The binder covered a mostly helical patch on a thioredoxin domain-containing protein from Streptococcus catagoni, where nonpolar and aromatic side chains lay among polar and charged ones. The binder itself was a 65-residue minibinder that met this surface with two helices.

Target sequence: MKEVSLFDINKMMTQKKTFYLYTGRSTCPHCRRFLPKLLKASKKSKRTVFYLNSQHTKSDKPLQIFRQHYKINTVPNLSFFKAGQSLQSLKKGSKASKQDIYFFLKSLQN

Starting binder sequence: NNMTLPELKALSEILFAKFMALYFIIKTSSSKRSVSDAKRLKDIVFDENQAVQRAIKRAKKELAQ

Backbone model:
Amino acid sequence: MKEVSLFDINKMMTQKKTFYLYTGRSTCPHCRRFLPKLLKASKKSKRTVFYLNSQHTKSDKPLQIFRQHYKINTVPNLSFFKAGQSLQSLKKGSKASKQDIYFFLKSLQN
Amino acid sequence: NNMTLPELKALSEILFAKFMALYFIIKTSSSKRSVSDAKRLKDIVFDENQAVQRAIKRAKKELAQ
């Protein structure tokens, strides 16, 4: 899963790309539970998911304001972006099943 | 209290765009003056955005009554 910076995300948004963004951190227990399910669902769906590292949000104002703007208030978060807009986030957070994640990845790009 | 929720949300979008533009100037510009000005403005825009977010929260709370 490719890690991206805010600069990379801004470039994709400016280019009006469609993409999935996972926001999380390795020190979060809920993220540790979520990530294996996400990786399996990403592989099965053949959808690329980009990774935004939230570890330093407390000290990173750009990351704070980005998360506020796109309503990424808690982690883990899986969001869908289309044509320069955040359209939808996966519900249930870390409680989402692998099948819930797979359906999210497959159903939104159409 | 004179701004509606839609107006606050629109202002929030403007402040977000300003903040990110300033942040990218800081990261990419070779002009020391431009970087210095952008750093000062970025902190001001951040504080303005945080105030707008608090106002949005209050406006949503009032609508829920």
């Amino acid at each position: 899963m490719k890690e991206v910076s805010l600069f990379d995300i801004n470039k994709m948004m400016t280019q009006k790309k469609t993409f999935y963004l996972y926001t999380g951190r390795s020190t979060c227990p809920h993220c540790r539970r979520f990530l294996p399910k996400l990786l399996k669902a990403s592989k099965k769906s053949k959808r690329t998911v980009f990774y935004l590292n939230s570890q330093h949000t407390k000290s990173d104002k750009p990351l704070q304001i980005f998360r506020q703007h796109y309503k990424i208030n808690t982690v883990p978060n899986l969001s869908f972006f289309k044509a320069g807009q955040s359209l939808q986030s996966l519900k249930k957070g870390s409680k989402a099943s692998k099948q819930d994640i797979y359906f999210f990845l497959k159903s939104l790009q159409n | 209290n004179n701004m509606t929720l839609p107006e606050l949300k629109a202002l929030s979008e403007i402040l977000f765009a300003k903040f990110m533009a300033l942040y990218f100037i800081i990261k990419t510009s070779s002009s020391k003056r431009s970087v210095s000005d952008a750093k000062r403005l970025k902190d001001i825009v951040f504080d303005e955005n945080q105030a707008v977010q608090r106002a949005i929260k209050r406006a949503k709370k009032e609508l829920a009554q």

One stretch of the target contributed Leu6, Phe7 and Asn10, and another ran from Lys61 to Tyr70, followed by Lys71 in a loop. All structures and outcomes here came from computation, not from experiment. Each variant carried one edit to the binder and was compared with the reference, meaning the best design so far, initially the starting sequence.

The first variant changed Phe46 to Lys in the second helix, where the ring had packed against the target's Lys61. With this edit, predicted affinity fell steeply. No reliable bound arrangement emerged. A ring can lie along the nonpolar stem of a lysine, whereas a second lysine probably offered poorer packing and a repelling charge.

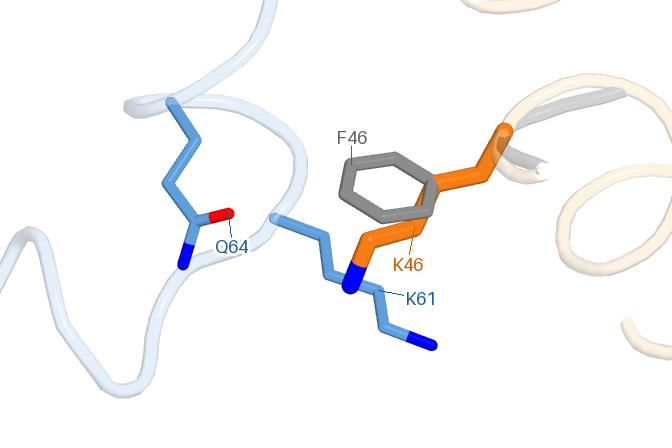
Phe46 to Lys, laid onto the earlier design's pose near the target's Lys61 and Gln64, with the old side chain gray, the new one orange and target residues blue. The close-ups each come from a single predicted structure, whose polar contacts are dashed; some don't hold up in repeat predictions, and the text doesn't count them.

Met20 to Leu altered a first-helix residue that touched the target's Leu6. Modelled binding deteriorated sharply against the reference. The complex could not be placed with confidence. Leucine is also hydrophobic, so the loss may have reflected a need for methionine's longer, unbranched shape.

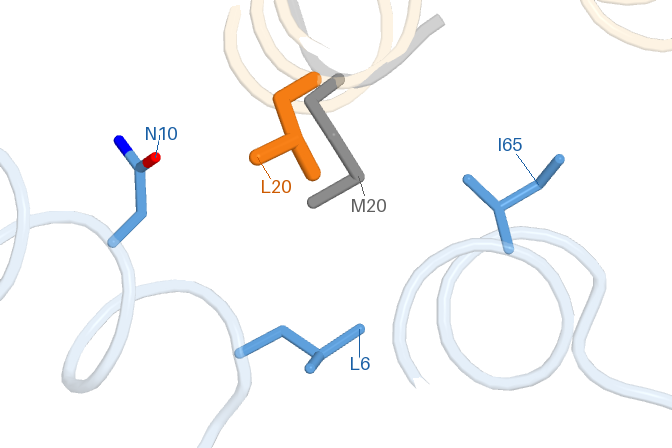
Met20 to Leu, with the target's Leu6, Asn10 and Ile65.

Phe19 to Ala replaced a first-helix ring resting on the target's Lys61, Pro62 and Ile65. The calculations indicated that this strongly disfavored complex formation. They gave no dependable pose, plausibly because a methyl group could not cover the surface that the ring had spanned.

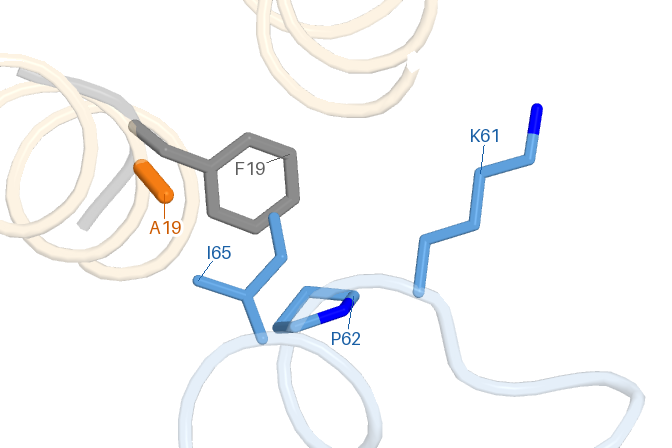
Phe19 to Ala, with the target's Lys61, Pro62 and Ile65.

Met20 to Val returned to the residue beside the target's Leu6. Grafting it onto the reference greatly loosened the predicted grip. Again the binding geometry was uncertain. Both branched replacements had fared badly, suggesting that reach and flexibility mattered here beyond hydrophobicity alone.

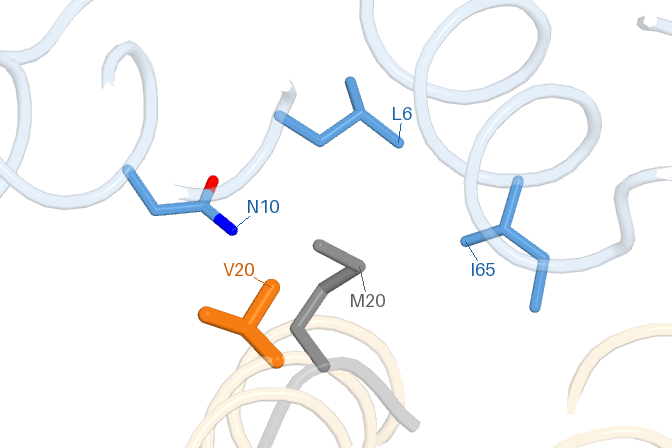
Met20 to Val, with the target's Leu6, Asn10 and Ile65.

Ala17 to Pro changed a first-helix position with no stable target contact. Predicted affinity was essentially preserved, and the reference stayed. Proline made no lasting contact either, which may explain the indifference, although it usually strains a helix and this tolerance deserves caution.

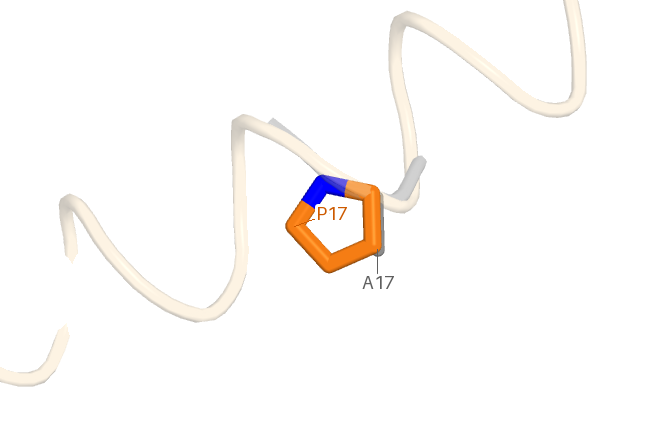
Ala17 to Pro, with no target residue near enough to be drawn.

Phe16 to Gln altered a first-helix ring that lay against the target's Ile65, Phe66, His69 and Tyr70. Computed binding became far weaker than in the reference. No convincing complex was found. A polar amide was probably a poor substitute for a broad ring in this largely aromatic cluster.

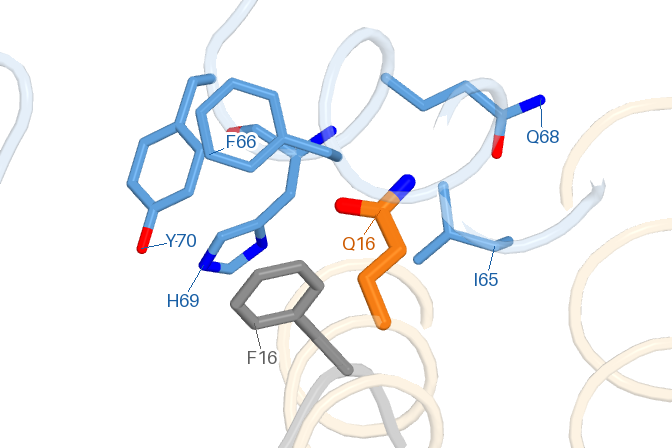
Phe16 to Gln, with the target's Ile65, Phe66, Gln68, His69 and Tyr70.

Phe19 to Val revisited the ring on the target's Lys61, Pro62 and Ile65. According to the calculations, the edit disfavored the complex. Valine kept only the Ile65 contact. The binder's Asn49 and Gln50 also lost their hydrogen bonds to the target's Gln68, while its Gln53 began to pack there. Alongside alanine, this suggested that a small hydrophobic group recovered only part of the ring's contribution.

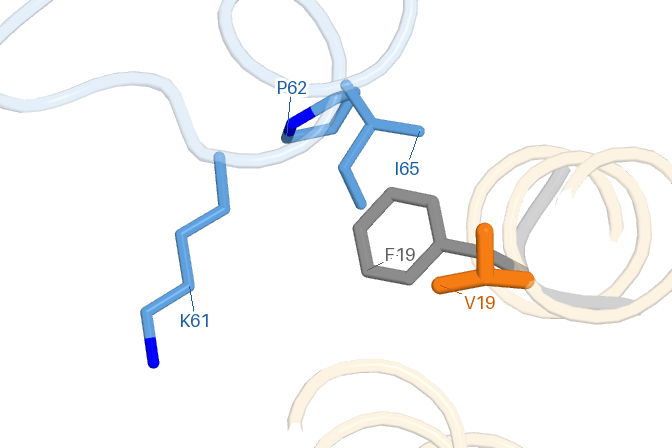
Phe19 to Val, with the target's Lys61, Pro62 and Ile65.

Gln50 to Tyr replaced a second-helix residue that hydrogen-bonded to the target's Gln68. Putting it into the reference left the predicted grip about the same, and it was not kept. Tyrosine found no steady partner, but the binder's Phe46 gained contact with the target's Gln64, and its Gln53 with Gln68. The hydrogen bond seemed dispensable, or was offset by this packing.

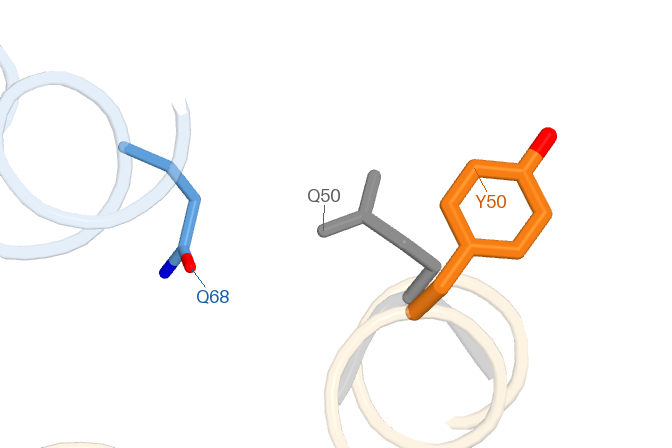
Gln50 to Tyr, with the target's Gln68.

Phe24 to Leu changed a first-helix ring touching the target's Leu6, Phe7 and Asn10. Expected affinity was largely maintained, so the reference stood. Leucine still reached Phe7 and Asn10, and the binder's Met20 picked up Asn10 as well. An aromatic ring was apparently unnecessary here.

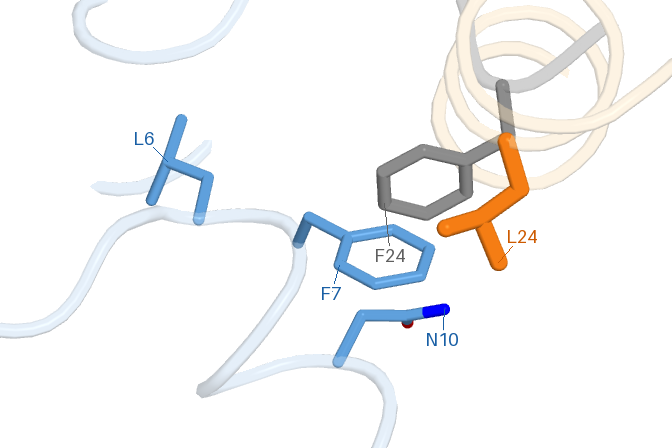
Phe24 to Leu, with the target's Leu6, Phe7 and Asn10.

Lys42 to Tyr altered a second-helix residue that had no stable target contact. Modelled binding improved, and this variant became the reference. The tyrosine packed on the target's Pro62. Aromatic faces sit well against proline rings, and removing a positive charge near the target's Lys61 may also have helped.

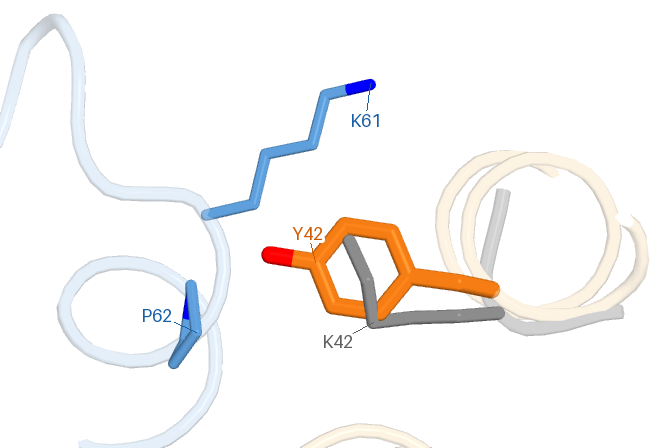
Lys42 to Tyr, with the target's Lys61 and Pro62.

Ser12 to Glu changed a first-helix residue that likewise lacked a steady partner. The calculations indicated that it favored complex formation, and it joined Tyr42 in the new reference. Glutamate both packed against and hydrogen-bonded to the target's His69, while the binder's Gln53 gained packing on the target's Gln68. The longer side chain probably brought an acceptor within reach of the histidine.

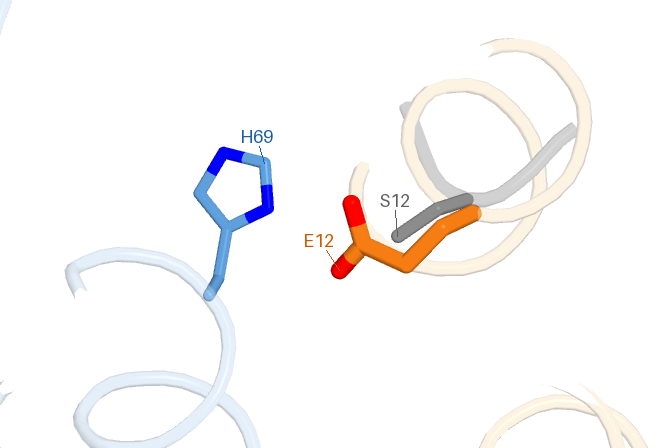
Ser12 to Glu, with the target's His69.

Phe46 to Asn replaced a ring that now touched the target's Lys61 and Ile65. Grafting it onto the reference severely weakened the predicted hold. No trustworthy pose remained. Because an uncharged replacement had fared as badly as lysine, loss of the ring's packing was a likelier common cause than repulsion.

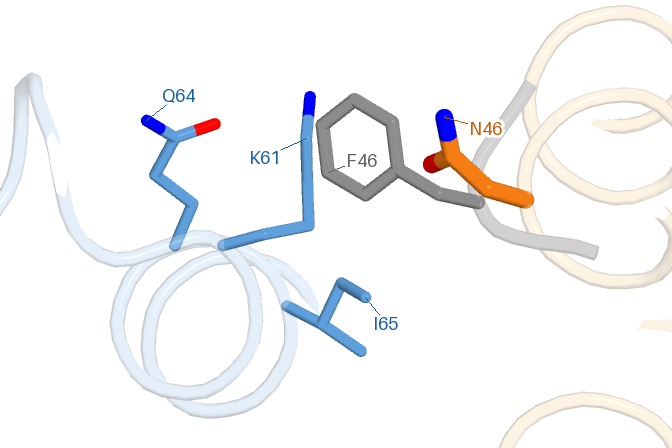
Phe46 to Asn, with the target's Lys61, Gln64 and Ile65.

Tyr42 to Trp altered the ring that, in the current reference, lay on the target's Lys61 and Pro62. Predicted affinity dropped steeply. Tryptophan touched the same two residues, so the contacts did not explain the loss. Its larger double ring may have fitted awkwardly, or the tyrosine hydroxyl may have mattered.

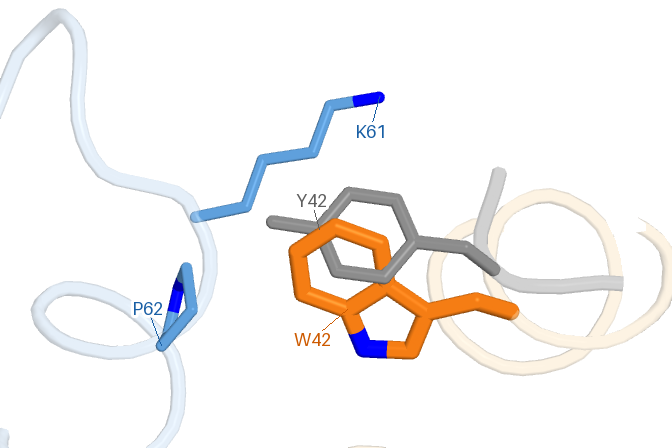
Tyr42 to Trp, with the target's Lys61 and Pro62.

Phe16 to Leu changed the ring then packed on the target's Ile65, His69 and Tyr70. Computed binding deteriorated greatly relative to the reference. The binder had no well-defined placement. Taken with glutamine, this implied that the site needed the size and flat face of an aromatic group, which a merely nonpolar side chain could not supply.

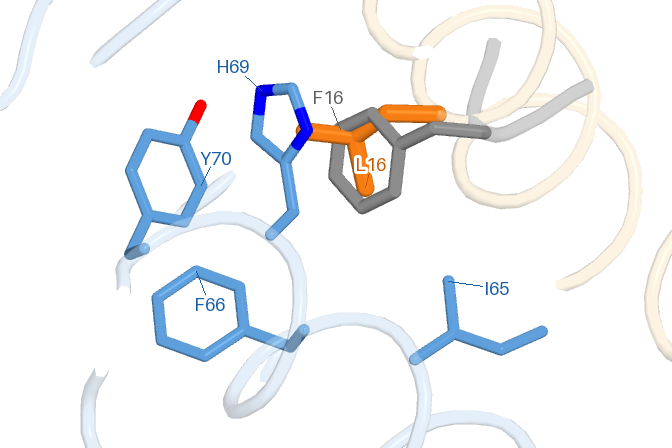
Phe16 to Leu, with the target's Ile65, Phe66, His69 and Tyr70.

Gln53 to Ser replaced a second-helix residue packing on the target's Gln68. The calculations found it roughly neutral toward complex formation, and it was not retained. Serine hydrogen-bonded to Gln68, as did the binder's Asn49, and the binder's Phe16 regained the target's Phe66. These contacts apparently did no more than balance the lost packing.

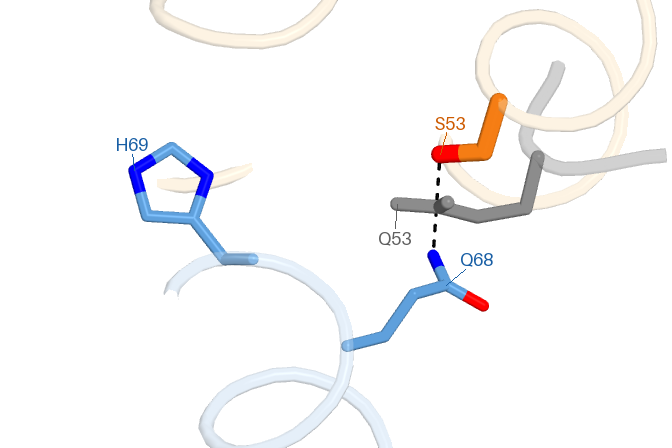
Gln53 to Ser, with the target's Gln68 and His69.

Phe24 to His returned to the ring on the target's Leu6, Phe7 and Asn10. Adding it to the reference left the modelled grip much as it was, and phenylalanine stayed. Histidine only grazed Phe7. Meanwhile the binder's Met20 gained the target's Ile65 and Phe66, and its Phe46 gained Gln64. As with leucine, other side chains may have compensated.

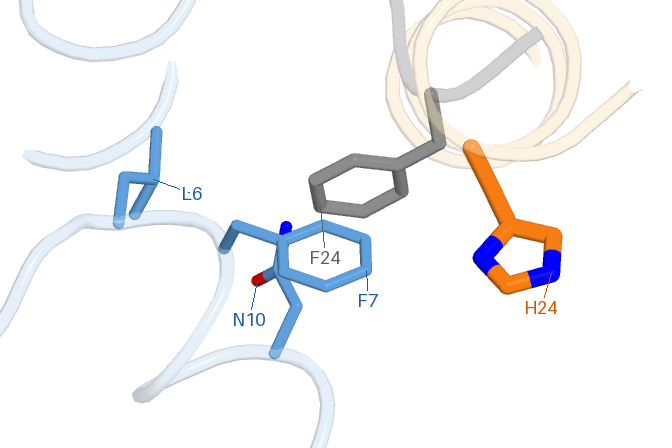
Phe24 to His, with the target's Leu6, Phe7 and Asn10.

Gln50 to Ile revisited the hydrogen bond to the target's Gln68. Predicted affinity was about preserved, leaving the reference in place. Isoleucine just brushed the target's Ile65 and Gln68. Two unlike replacements had now given up this bond at little cost, perhaps because water competes well for exposed polar groups.

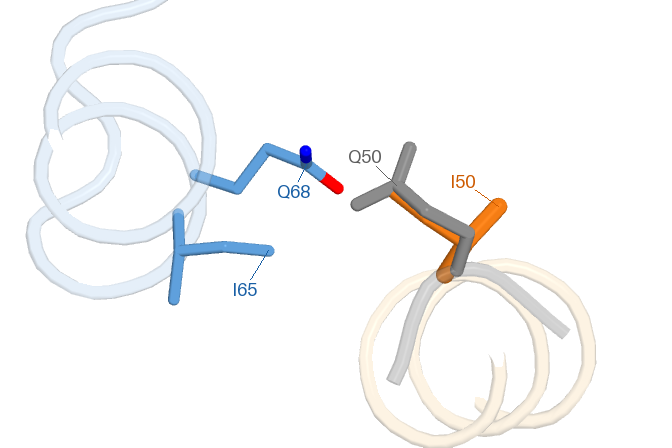
Gln50 to Ile, with the target's Ile65 and Gln68.

Tyr23 to Phe changed a first-helix ring then resting on the target's Leu6 and Pro62. Modelled binding held steady, and the edit was not adopted. Phenylalanine kept both contacts, suggesting that the hydroxyl added little.

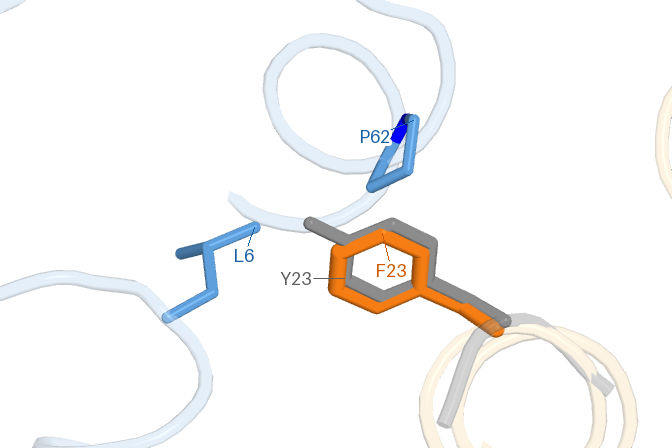
Tyr23 to Phe, with the target's Leu6 and Pro62.

The best design overall carried Lys42 to Tyr and Ser12 to Glu. It was predicted to bind far better than the starting design, with a confidently modelled interface.

Final binder sequence: NNMTLPELKALEEILFAKFMALYFIIKTSSSKRSVSDAKRLYDIVFDENQAVQRAIKRAKKELAQ

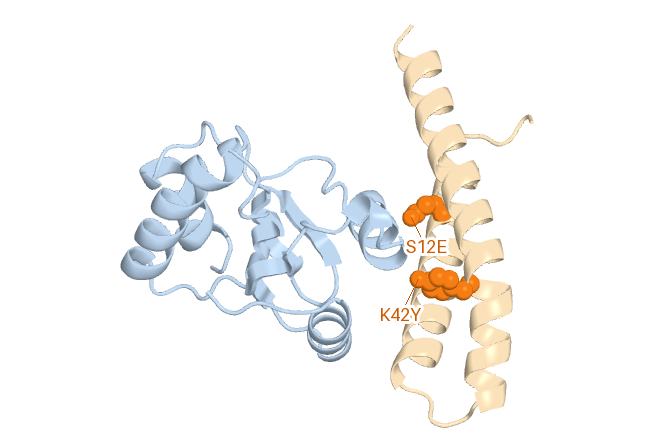
The whole final complex, with the target pale blue, the binder pale orange and the side chains that differ from the start as orange spheres.

For this target, the predictions favored aromatic cover over the stretch from Lys61 to Tyr70. The binder's Phe16 lay against the target's Ile65, His69 and Tyr70, its Phe19 across Lys61, Pro62 and Ile65, and its Phe46 on Lys61 and Ile65. They also favored methionine at binder position 20, although it made no steady contact in the final model. Predicted binding gained from tyrosine at binder position 42, beside the target's Lys61 and Pro62, and from glutamate at position 12, bonding to the target's His69. The binder's Asp43 formed a salt bridge with the target's Lys61, but its importance went untested.

Binder positions 24, 50 and 53 accepted the varied side chains tried, and position 23 did without its hydroxyl. What the predictions argued against was shrinking the rings at 16, 19 or 46 or making them polar, putting a branched side chain at 20, and enlarging 42 to tryptophan.